# Editing an antibody Fv against pseudouridine synthase

The target, pseudouridine synthase, whose residues carry no prefix: MPHLRFRAVDPQTVQTLSKPLIDELKPLMDCPREDFTFEYIYSTFFHEGEVSSAYPFVEVLWFDRGQEVQDAVAKVVTSQVRGVIGEDVDVAVIFTALDAKGYYDNGEHY

The starting Fv, with heavy (H:) and light (L:) chains each numbered sequentially: VH: QVQLVESGGGSVQPGRSLRLSCEASGFTSSKFLMHWVRQPPGKGLEWVSSIGRRGRYMAYADSVKGRFTISRDNARNSLYLQMNSLRLEDTAFYYCAKPGGDKDPFTNNFGYWGQGTLVTVSS VL: QSVLTQPPSASGTPGQRVTISCSGSSSNIERGLVYWYQQLPGTAPKLLIYRNNQRPSGVPDRFSGSRSGTSASLAISGLRSEDEADYYCAAQDVNSDAAQVFGTGTKVTVL

Predicted starting complex, target first:
């Protein structure tokens, strides 16, 4: 665990990010390389009755490391997404902090 | 209580093999990355090897690649280090270690250590 | 193997403050988090400081850590005779597969 979910980003972009993002996030988030997961989420967006574009939306599910680390992670994710799809793209990053008692691995919580 | 107990150390000649074991208790070892760290007598600490929670990812120090193999048996709560082609410079105390030191189960540190087992390689 | 440099020794009298430096690089301390380990004579190491400045339960608050740029520091205030030990910094390095790379170690002597 950390688990990153990408919406409004094509699967090729998620695939491209999955190596360099771990390289930069691993030492920053204090997590083993094998624990990172990257999920592409297919989504259709609507505005005013039409299919519309959206902006990249990245959800980070993690065990909290404090605000300073959170800020640094958000900057890294934003920078690497822009590096692939364009510097003028708006990028949203949100964090969902997990609790060990709510996280079950093979039927047992941490 | 978290406990890590190493065994399998001893004196051997160069070129021989040893297998170290680490028996874990007080936690489910399959939930954690596990490590071997060594310390030559009177010298500093050196990371040797790590193995992922499911045994799919292994990493080794350059000085031991091709000679040492880390493995785990999650059903037995055990960690192993197979050391082949031993050299004089492999003489050290060998510790197994697990992450810890806070409530975060995914931290990447050496929070708990065993007592160590001595490996002496001499002719 | 070690990429982090520490002074080989430091000393003080009881009650004094002792600091131990740890010099790294842009591939380790600057990018990531720093850990400190204490090794009392004849014993296994123990985790003293994690994630730059956090103390595990049971570690007294007279031990403190900090990080700035490519360097880190451990401070021991109110030095006691039981603090006589070897101290190692550690960090991840982006160029290494190691879980952590260790510093060269500092022997603290209480006079």
């Amino acid at each position: 665990m950390p688990h990153l979910r990408f919406r409004a980003v094509d699967p090729q972009t998620v695939q491209t990010l999955s190596k360099p993002l771990i390289d930069e996030l691993k030492p920053l988030m204090d997590c083993p390389r094998e624990d990172f997961t990257f999920e592409y989420i297919y989504s259709t967006f609507f505005h005013e009755g039409e299919v519309s574009s959206a902006y990249p939306f990245v959800e980070v599910l993690w065990f909290d490391r404090g605000q300073e680390v959170q800020d640094a992670v958000a900057k890294v994710v934003t920078s690497q997404v822009r590096g692939v799809i364009g510097e003028d793209v708006d990028v949203a990053v949100i964090f969902t902090a997990l609790d060990a008692k709510g996280y079950y691995d093979n039927g047992e919580h941490y | 209580q978290v406990q890590l107990v190493e065994s399998g150390g001893g004196s051997v000649q160069p070129g021989r093999s040893l297998r170290l074991s680490c028996e874990a208790s007080g936690f489910t070892s399959s939930k954690f990355l596990m490590h071997w760290v060594r310390q030559p007598p009177g010298k500093g600490l050196e990371w040797v090897s790590s193995i992922g929670r499911r045994g799919r990812y292994m990493a080794y120090a350059d000085s031991v690649k091709g000679r040492f193999t880390i493995s785990r048996d999650n059903a037995r709560n055990s960690l192993y280090l197979q050391m082949n082609s031993l050299r004089l410079e492999d003489t050290a105390f060998y510790y197994c270690a697990k992450p810890g030191g806070d409530k975060d189960p995914f931290t990447n540190n050496f929070g708990y250590w065993g007592q160590g087992t001595l490996v002496t390689v001499s002719s | 193997q070690s990429v982090l440099t520490q002074p080989p020794s430091a000393s003080g009298t009881p009650g004094q403050r002792v600091t131990i430096s740890c010099s790294g690089s842009s591939s380790n301390i600057e990018r990531g988090l720093v850990y400190w380990y204490q090794q009392l004579p004849g014993t296994a190491p123990k985790l003293l400081i994690y994630r730059n400045n956090q103390r595990p339960s049971g570690v007294p608050d007279r031990f403190s850590g900090s990080r700035s740029g490519t360097s880190a520091s451990l401070a021991i205030s109110g030095l006691r005779s039981e603090d006589e030990a070897d101290y190692y910094c550690a960090a991840q390095d982006v160029n290494s597969d190691a879980a952590q790379v260790f510093g060269t170690g500092t022997k603290v002597t209480v006079l």

Every structure and every effect on binding here comes from computation, not from experiment.

## Design 1

What happens when H:G52Q gives a CDR-H2 glycine a side chain? The edit is expected to hurt. Glycine only grazes E34, and the glutamine cannot be placed reliably, so the contacts offer no explanation. The starting design remains the running best.

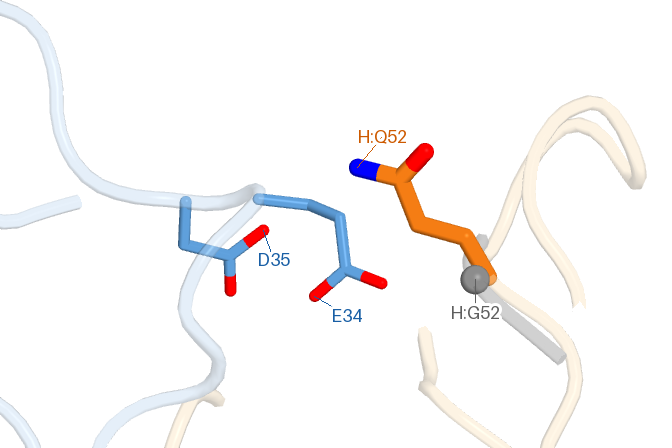
H:G52Q is shown near E34 and D35, with the old residue gray, the new one orange and target residues blue. These views use one predicted model apiece and draw its polar contacts as dashes; the description keeps to bonds found in a majority of the models.

## Design 2

How does H:F106R in CDR-H3 fare alongside L:Y35S in CDR-L1? Predicted binding hardly moves, and neither is kept. Phenylalanine lies against M1, D35, F63, Y103 and Y110. Arginine still meets F63 and Y110, hydrogen-bonds to the latter and forms salt bridges with D35 and D105. Serine, however, gives up tyrosine's hydrogen bond and packing with D30, so gains and losses may cancel.

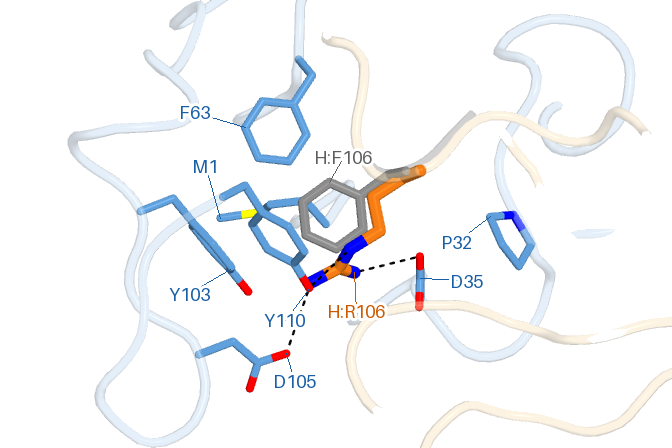
H:F106R is shown among M1, D35, F63, Y103, D105 and Y110.

## Design 3

What about L:L33I and L:Y35Q, both in CDR-L1? Together they are expected to make little difference, and the running best stands. Isoleucine rests on D30, which leucine only brushes, while glutamine preserves tyrosine's hydrogen bond to D30 without its packing. H:N108 also loses a backbone hydrogen bond to that aspartate.

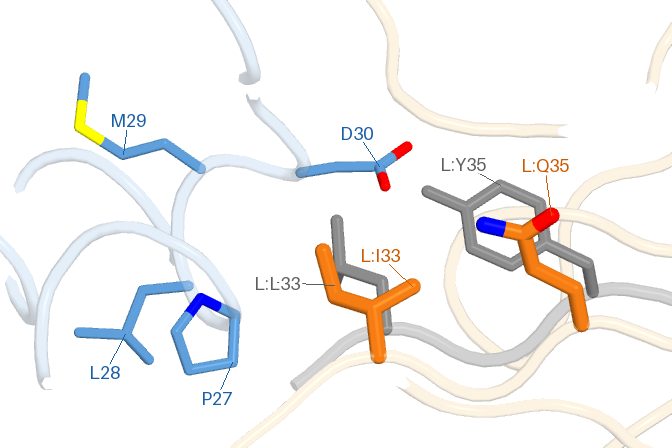
L:L33I and L:Y35Q appear beside P27, L28, M29 and D30.

## Design 4

What does H:N108M do in CDR-H3? It is expected to help, and gives a new running best. Methionine keeps asparagine's backbone hydrogen bonds to D30 and extends its packing from D30 and C31 to K26 and P32. L:Q92 also gains a hydrogen bond to K26. A longer, nonpolar side chain probably suits the proline ring and lysine's hydrocarbon stem.

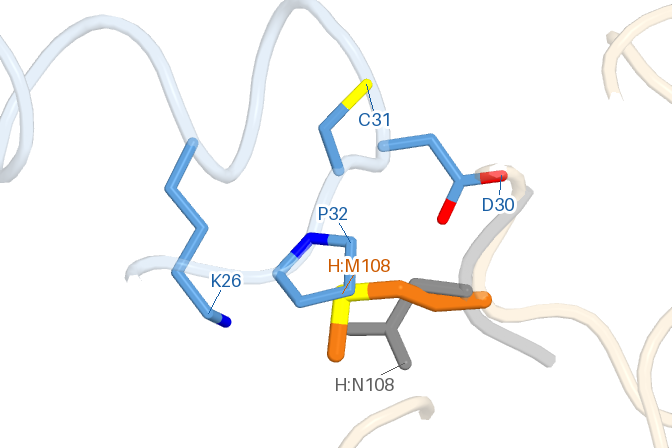
H:N108M is drawn with K26, D30, C31 and P32.

## Design 5

Where do H:S29E in CDR-H1 and L:L33Q in CDR-L1 take us? The pair is expected to help, and both carry forward. Glutamine replaces leucine's glancing contacts with a hydrogen bond to the L28 backbone. Elsewhere, H:F32 settles against Y110 and L:R31 against P27, while H:F106 leaves D35. Neither H:S29 nor H:E29 holds a lasting target contact, which points toward the glutamine, but the edits are not tested separately.

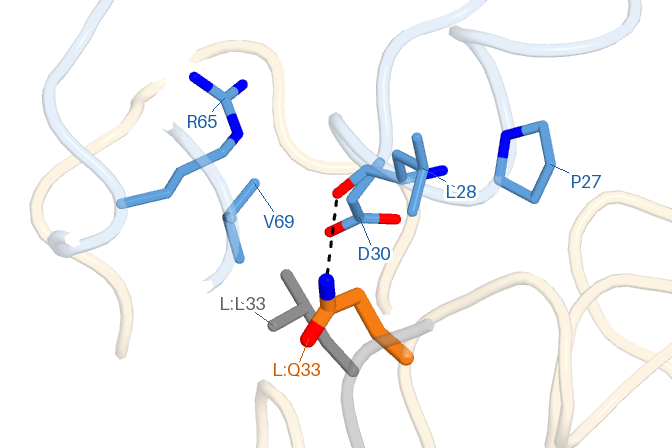
L:L33Q is shown near P27, L28, D30 and V69.

## Design 6

What follows from H:K31R in CDR-H1 with H:N109Y in CDR-H3? These edits are expected to help, and join the running best. Arginine retains lysine's contacts with H109 and Y110 and adds a hydrogen bond to the E108 backbone, plausibly because its guanidinium offers more donors. Tyrosine, like asparagine, only skims D30.

The H:F106 backbone gains a hydrogen bond to R65, but H:R53 loses its bond to Y110, H:R54 its salt bridge with D105, and H:D104 its packing against F63. Neither edit can claim sole credit.

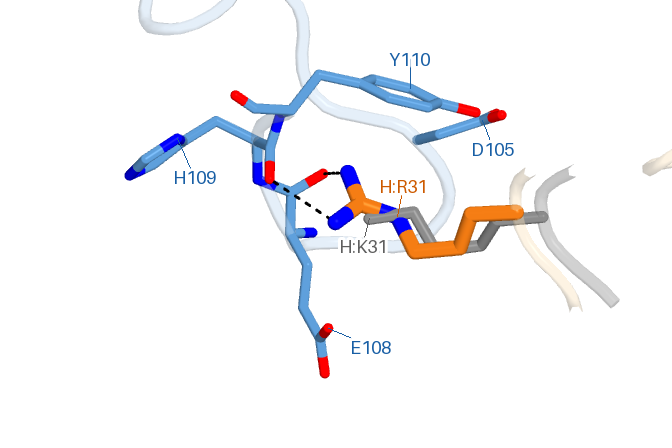
H:K31R appears with D105, E108, H109 and Y110.

## Design 7

What if H:R31L and L:R31G remove an arginine from each chain's first CDR? This is expected to hurt badly, and both arginines stay. In the running best, H:R31 bonds to E108, H109 and Y110, and L:R31 leans on P27. The replacements have no dependable modelled position, but leucine's side chain cannot donate hydrogen bonds and glycine has none to pack, which may explain the drop.

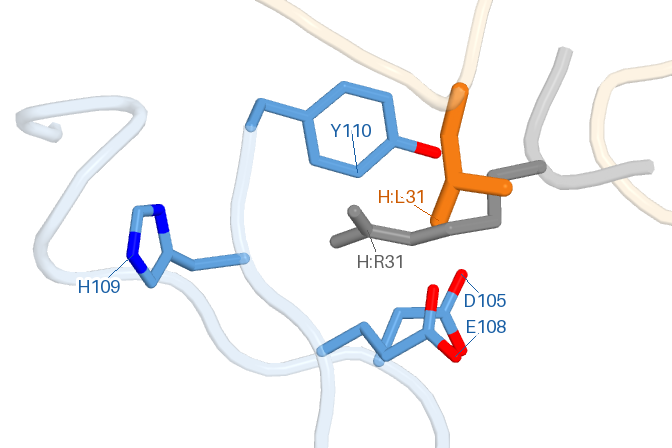
H:R31L is drawn near D105, E108, H109 and Y110.

## Design 8

How does the target receive a negative charge from H:M108D? The edit is expected to hurt, so methionine stays. Aspartate forms a salt bridge with K26 but no longer packs against K26 or D30. Despite some new contacts elsewhere, H:L33 comes away from P32 and L:Q92 loses its hydrogen bond to D30. Placing a carboxylate beside the acidic D30 may cost more than the bridge repays.

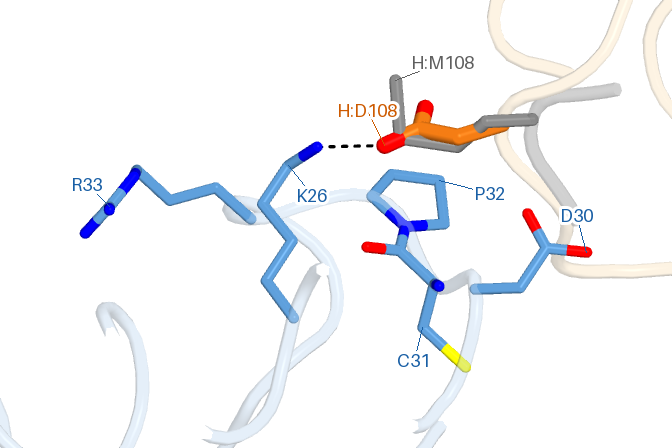
H:M108D is shown beside K26, D30, C31 and P32.

## Design 9

Back in CDR-H2, what comes of H:G52H? Histidine is expected to help, and is carried forward. Where glycine scarcely reaches E34, the ring lies against P32 and E34 and hydrogen-bonds to D35. H:R54 regains its salt bridge with D105, although backbone hydrogen bonds from H:R53 to E34 and H:F106 to R65 disappear. Since glutamine is expected to hurt here, ring shape probably matters more than added bulk.

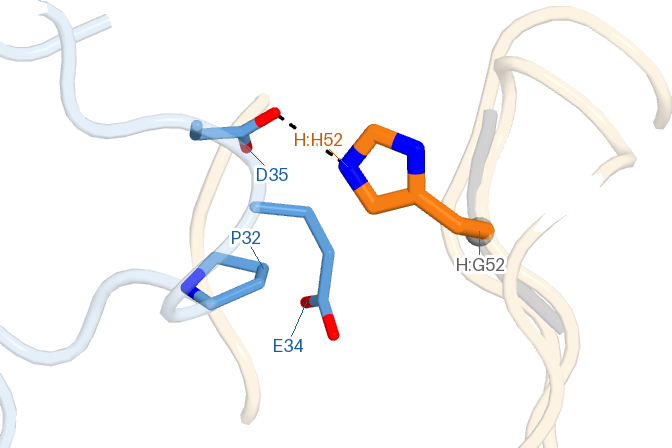
H:G52H appears with P32, E34 and D35.

## Design 10

What happens with H:M108F plus L:Q92L in CDR-L3? The pair is expected neither to help nor to hurt, and is set aside. Phenylalanine covers the same residues as methionine. Leucine keeps glutamine's packing against K26 and P27 but loses its hydrogen bonds to K26 and D30. New bonds from H:T107 to D30 and the H:F106 backbone to R65 may compensate.

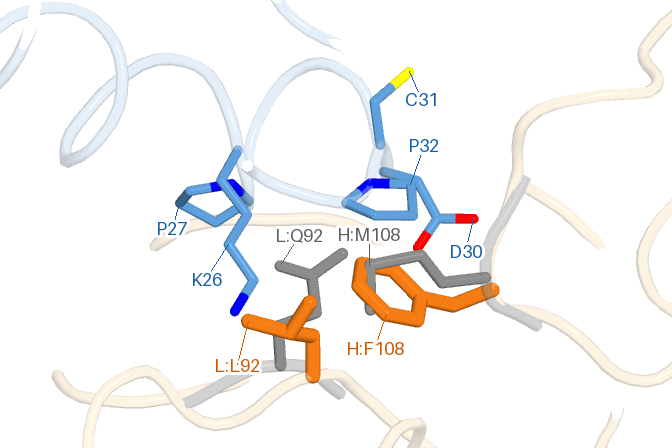
H:M108F and L:Q92L are drawn with K26, P27, D30, C31 and P32.

## Design 11

And if H:M108F comes with H:D104F, also in CDR-H3? This combination is expected to hurt greatly, and is dropped. H:F108 again preserves methionine's packing, while H:F104 trades aspartate's salt bridge with R65 for contact with F63. The lost charge pair is the likelier cause, though no design isolates it.

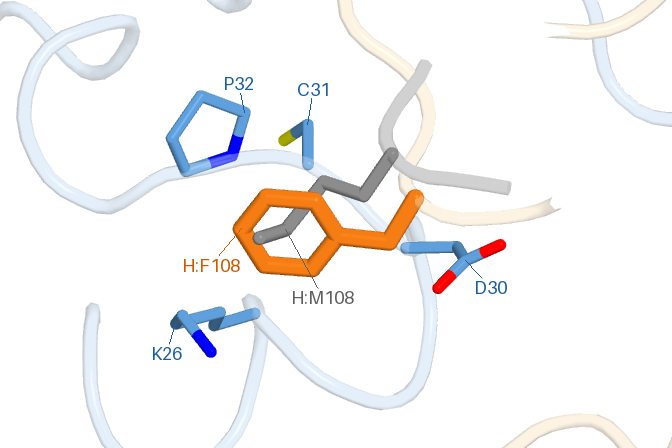
H:M108F is shown with K26, D30, C31 and P32.

## Design 12

How do H:T107S in CDR-H3 and L:Q92W in CDR-L3 fare? They are expected to hurt, leaving the running best unchanged. Serine, like threonine, sits at the fringe of D30 and R65. Tryptophan still meets K26 and P27 but lacks glutamine's hydrogen bonds to K26 and D30, and the absence of replacement bonds may account for the result.

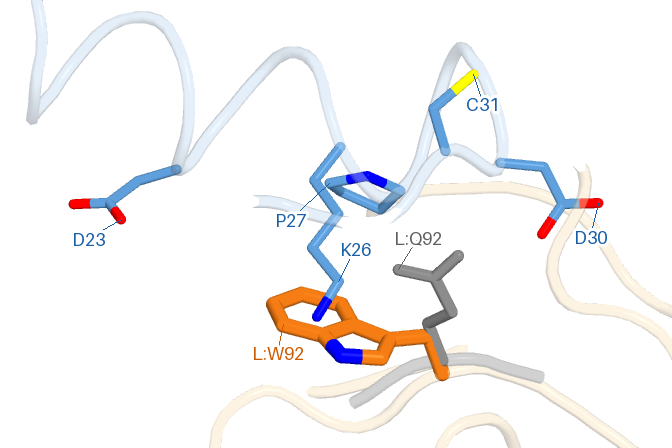
L:Q92W appears near D23, K26, P27 and D30.

## Design 13

What do smaller side chains bring, with H:L33V in CDR-H1 and H:P105A in CDR-H3? The pair is expected to hurt severely, and is not kept. Valine hardly reaches P32, where leucine packs, and alanine keeps proline's contact with Y110 but loses F63. H:D102 picks up Y110, while H:M108 slips off K26. Thinner packing, and perhaps a looser loop without proline, could both contribute.

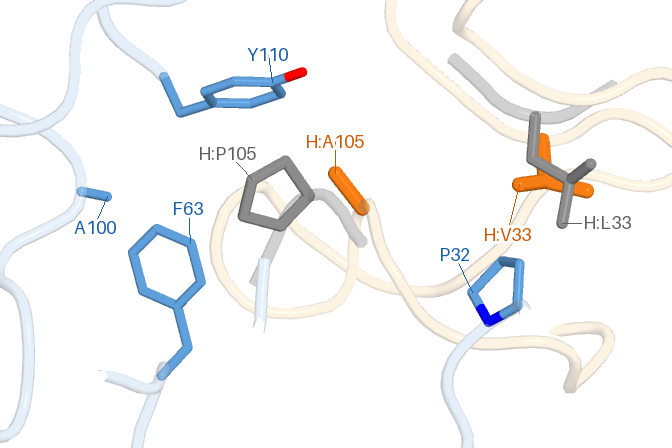
H:P105A and H:L33V are drawn with P32, F63, A100 and Y110.

## Design 14

What does L:Q92L do when paired with H:Y109S? These edits are expected to hurt, and neither is adopted. Serine, like tyrosine, only brushes D30. Leucine again forfeits the hydrogen bonds to K26 and D30, and H:M108 loses its packing against K26, although H:T107, L:Y35 and L:R51 gain contacts with D30. A weaker hold on K26 may matter, as may an indirect role for the tyrosine.

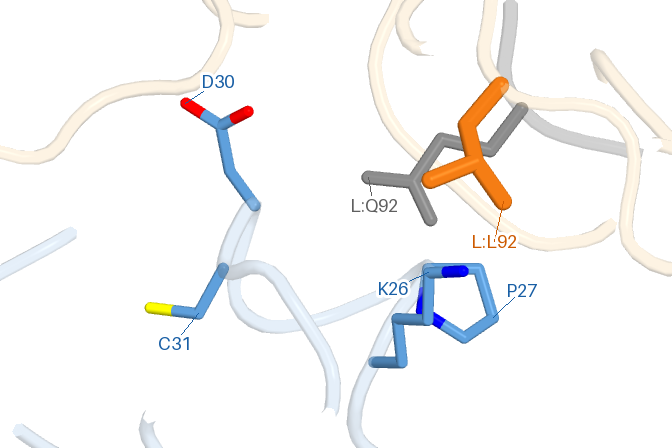
L:Q92L is shown beside K26, P27, D30 and C31.

## What does this target want?

Design 9 is the overall best, with predicted binding far better than the start. It carries H:S29E, H:K31R, H:G52H, H:N108M, H:N109Y and L:L33Q.

Its sequence: VH: QVQLVESGGGSVQPGRSLRLSCEASGFTESRFLMHWVRQPPGKGLEWVSSIHRRGRYMAYADSVKGRFTISRDNARNSLYLQMNSLRLEDTAFYYCAKPGGDKDPFTMYFGYWGQGTLVTVSS VL: QSVLTQPPSASGTPGQRVTISCSGSSSNIERGQVYWYQQLPGTAPKLLIYRNNQRPSGVPDRFSGSRSGTSASLAISGLRSEDEADYYCAAQDVNSDAAQVFGTGTKVTVL

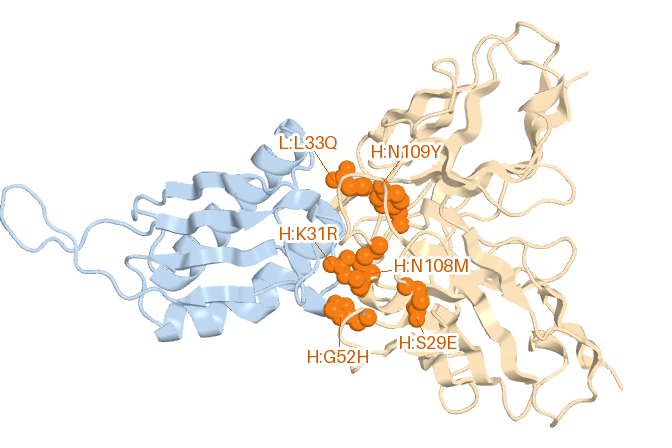
The whole final complex shows the target in pale blue and the binder in pale orange, with side chains that differ from the start as orange spheres.

The clearest lessons come from single edits. The predictions favor a large nonpolar side chain at H:108, covering K26 and D30 through P32, and histidine at H:52, packing against P32 and E34 while bonding to D35.

Paired edits suggest, less firmly, arginine at H:31 for the E108 and H109 backbone, an acid at H:104 opposite R65, and glutamines at L:33 and L:92 for hydrogen bonds along the stretch from K26 to D30. H:L33 supplies packing against P32, and H:P105 and H:F106 against F63 and Y110. H:R53 and H:R54, never edited, meet the acidic patch of D35 and D105.

The predictions argue against glutamine at H:52 and aspartate at H:108. They also disfavor designs that remove both H:R31 and L:R31, shrink H:L33 and H:P105 together, or give up the salt bridge with R65.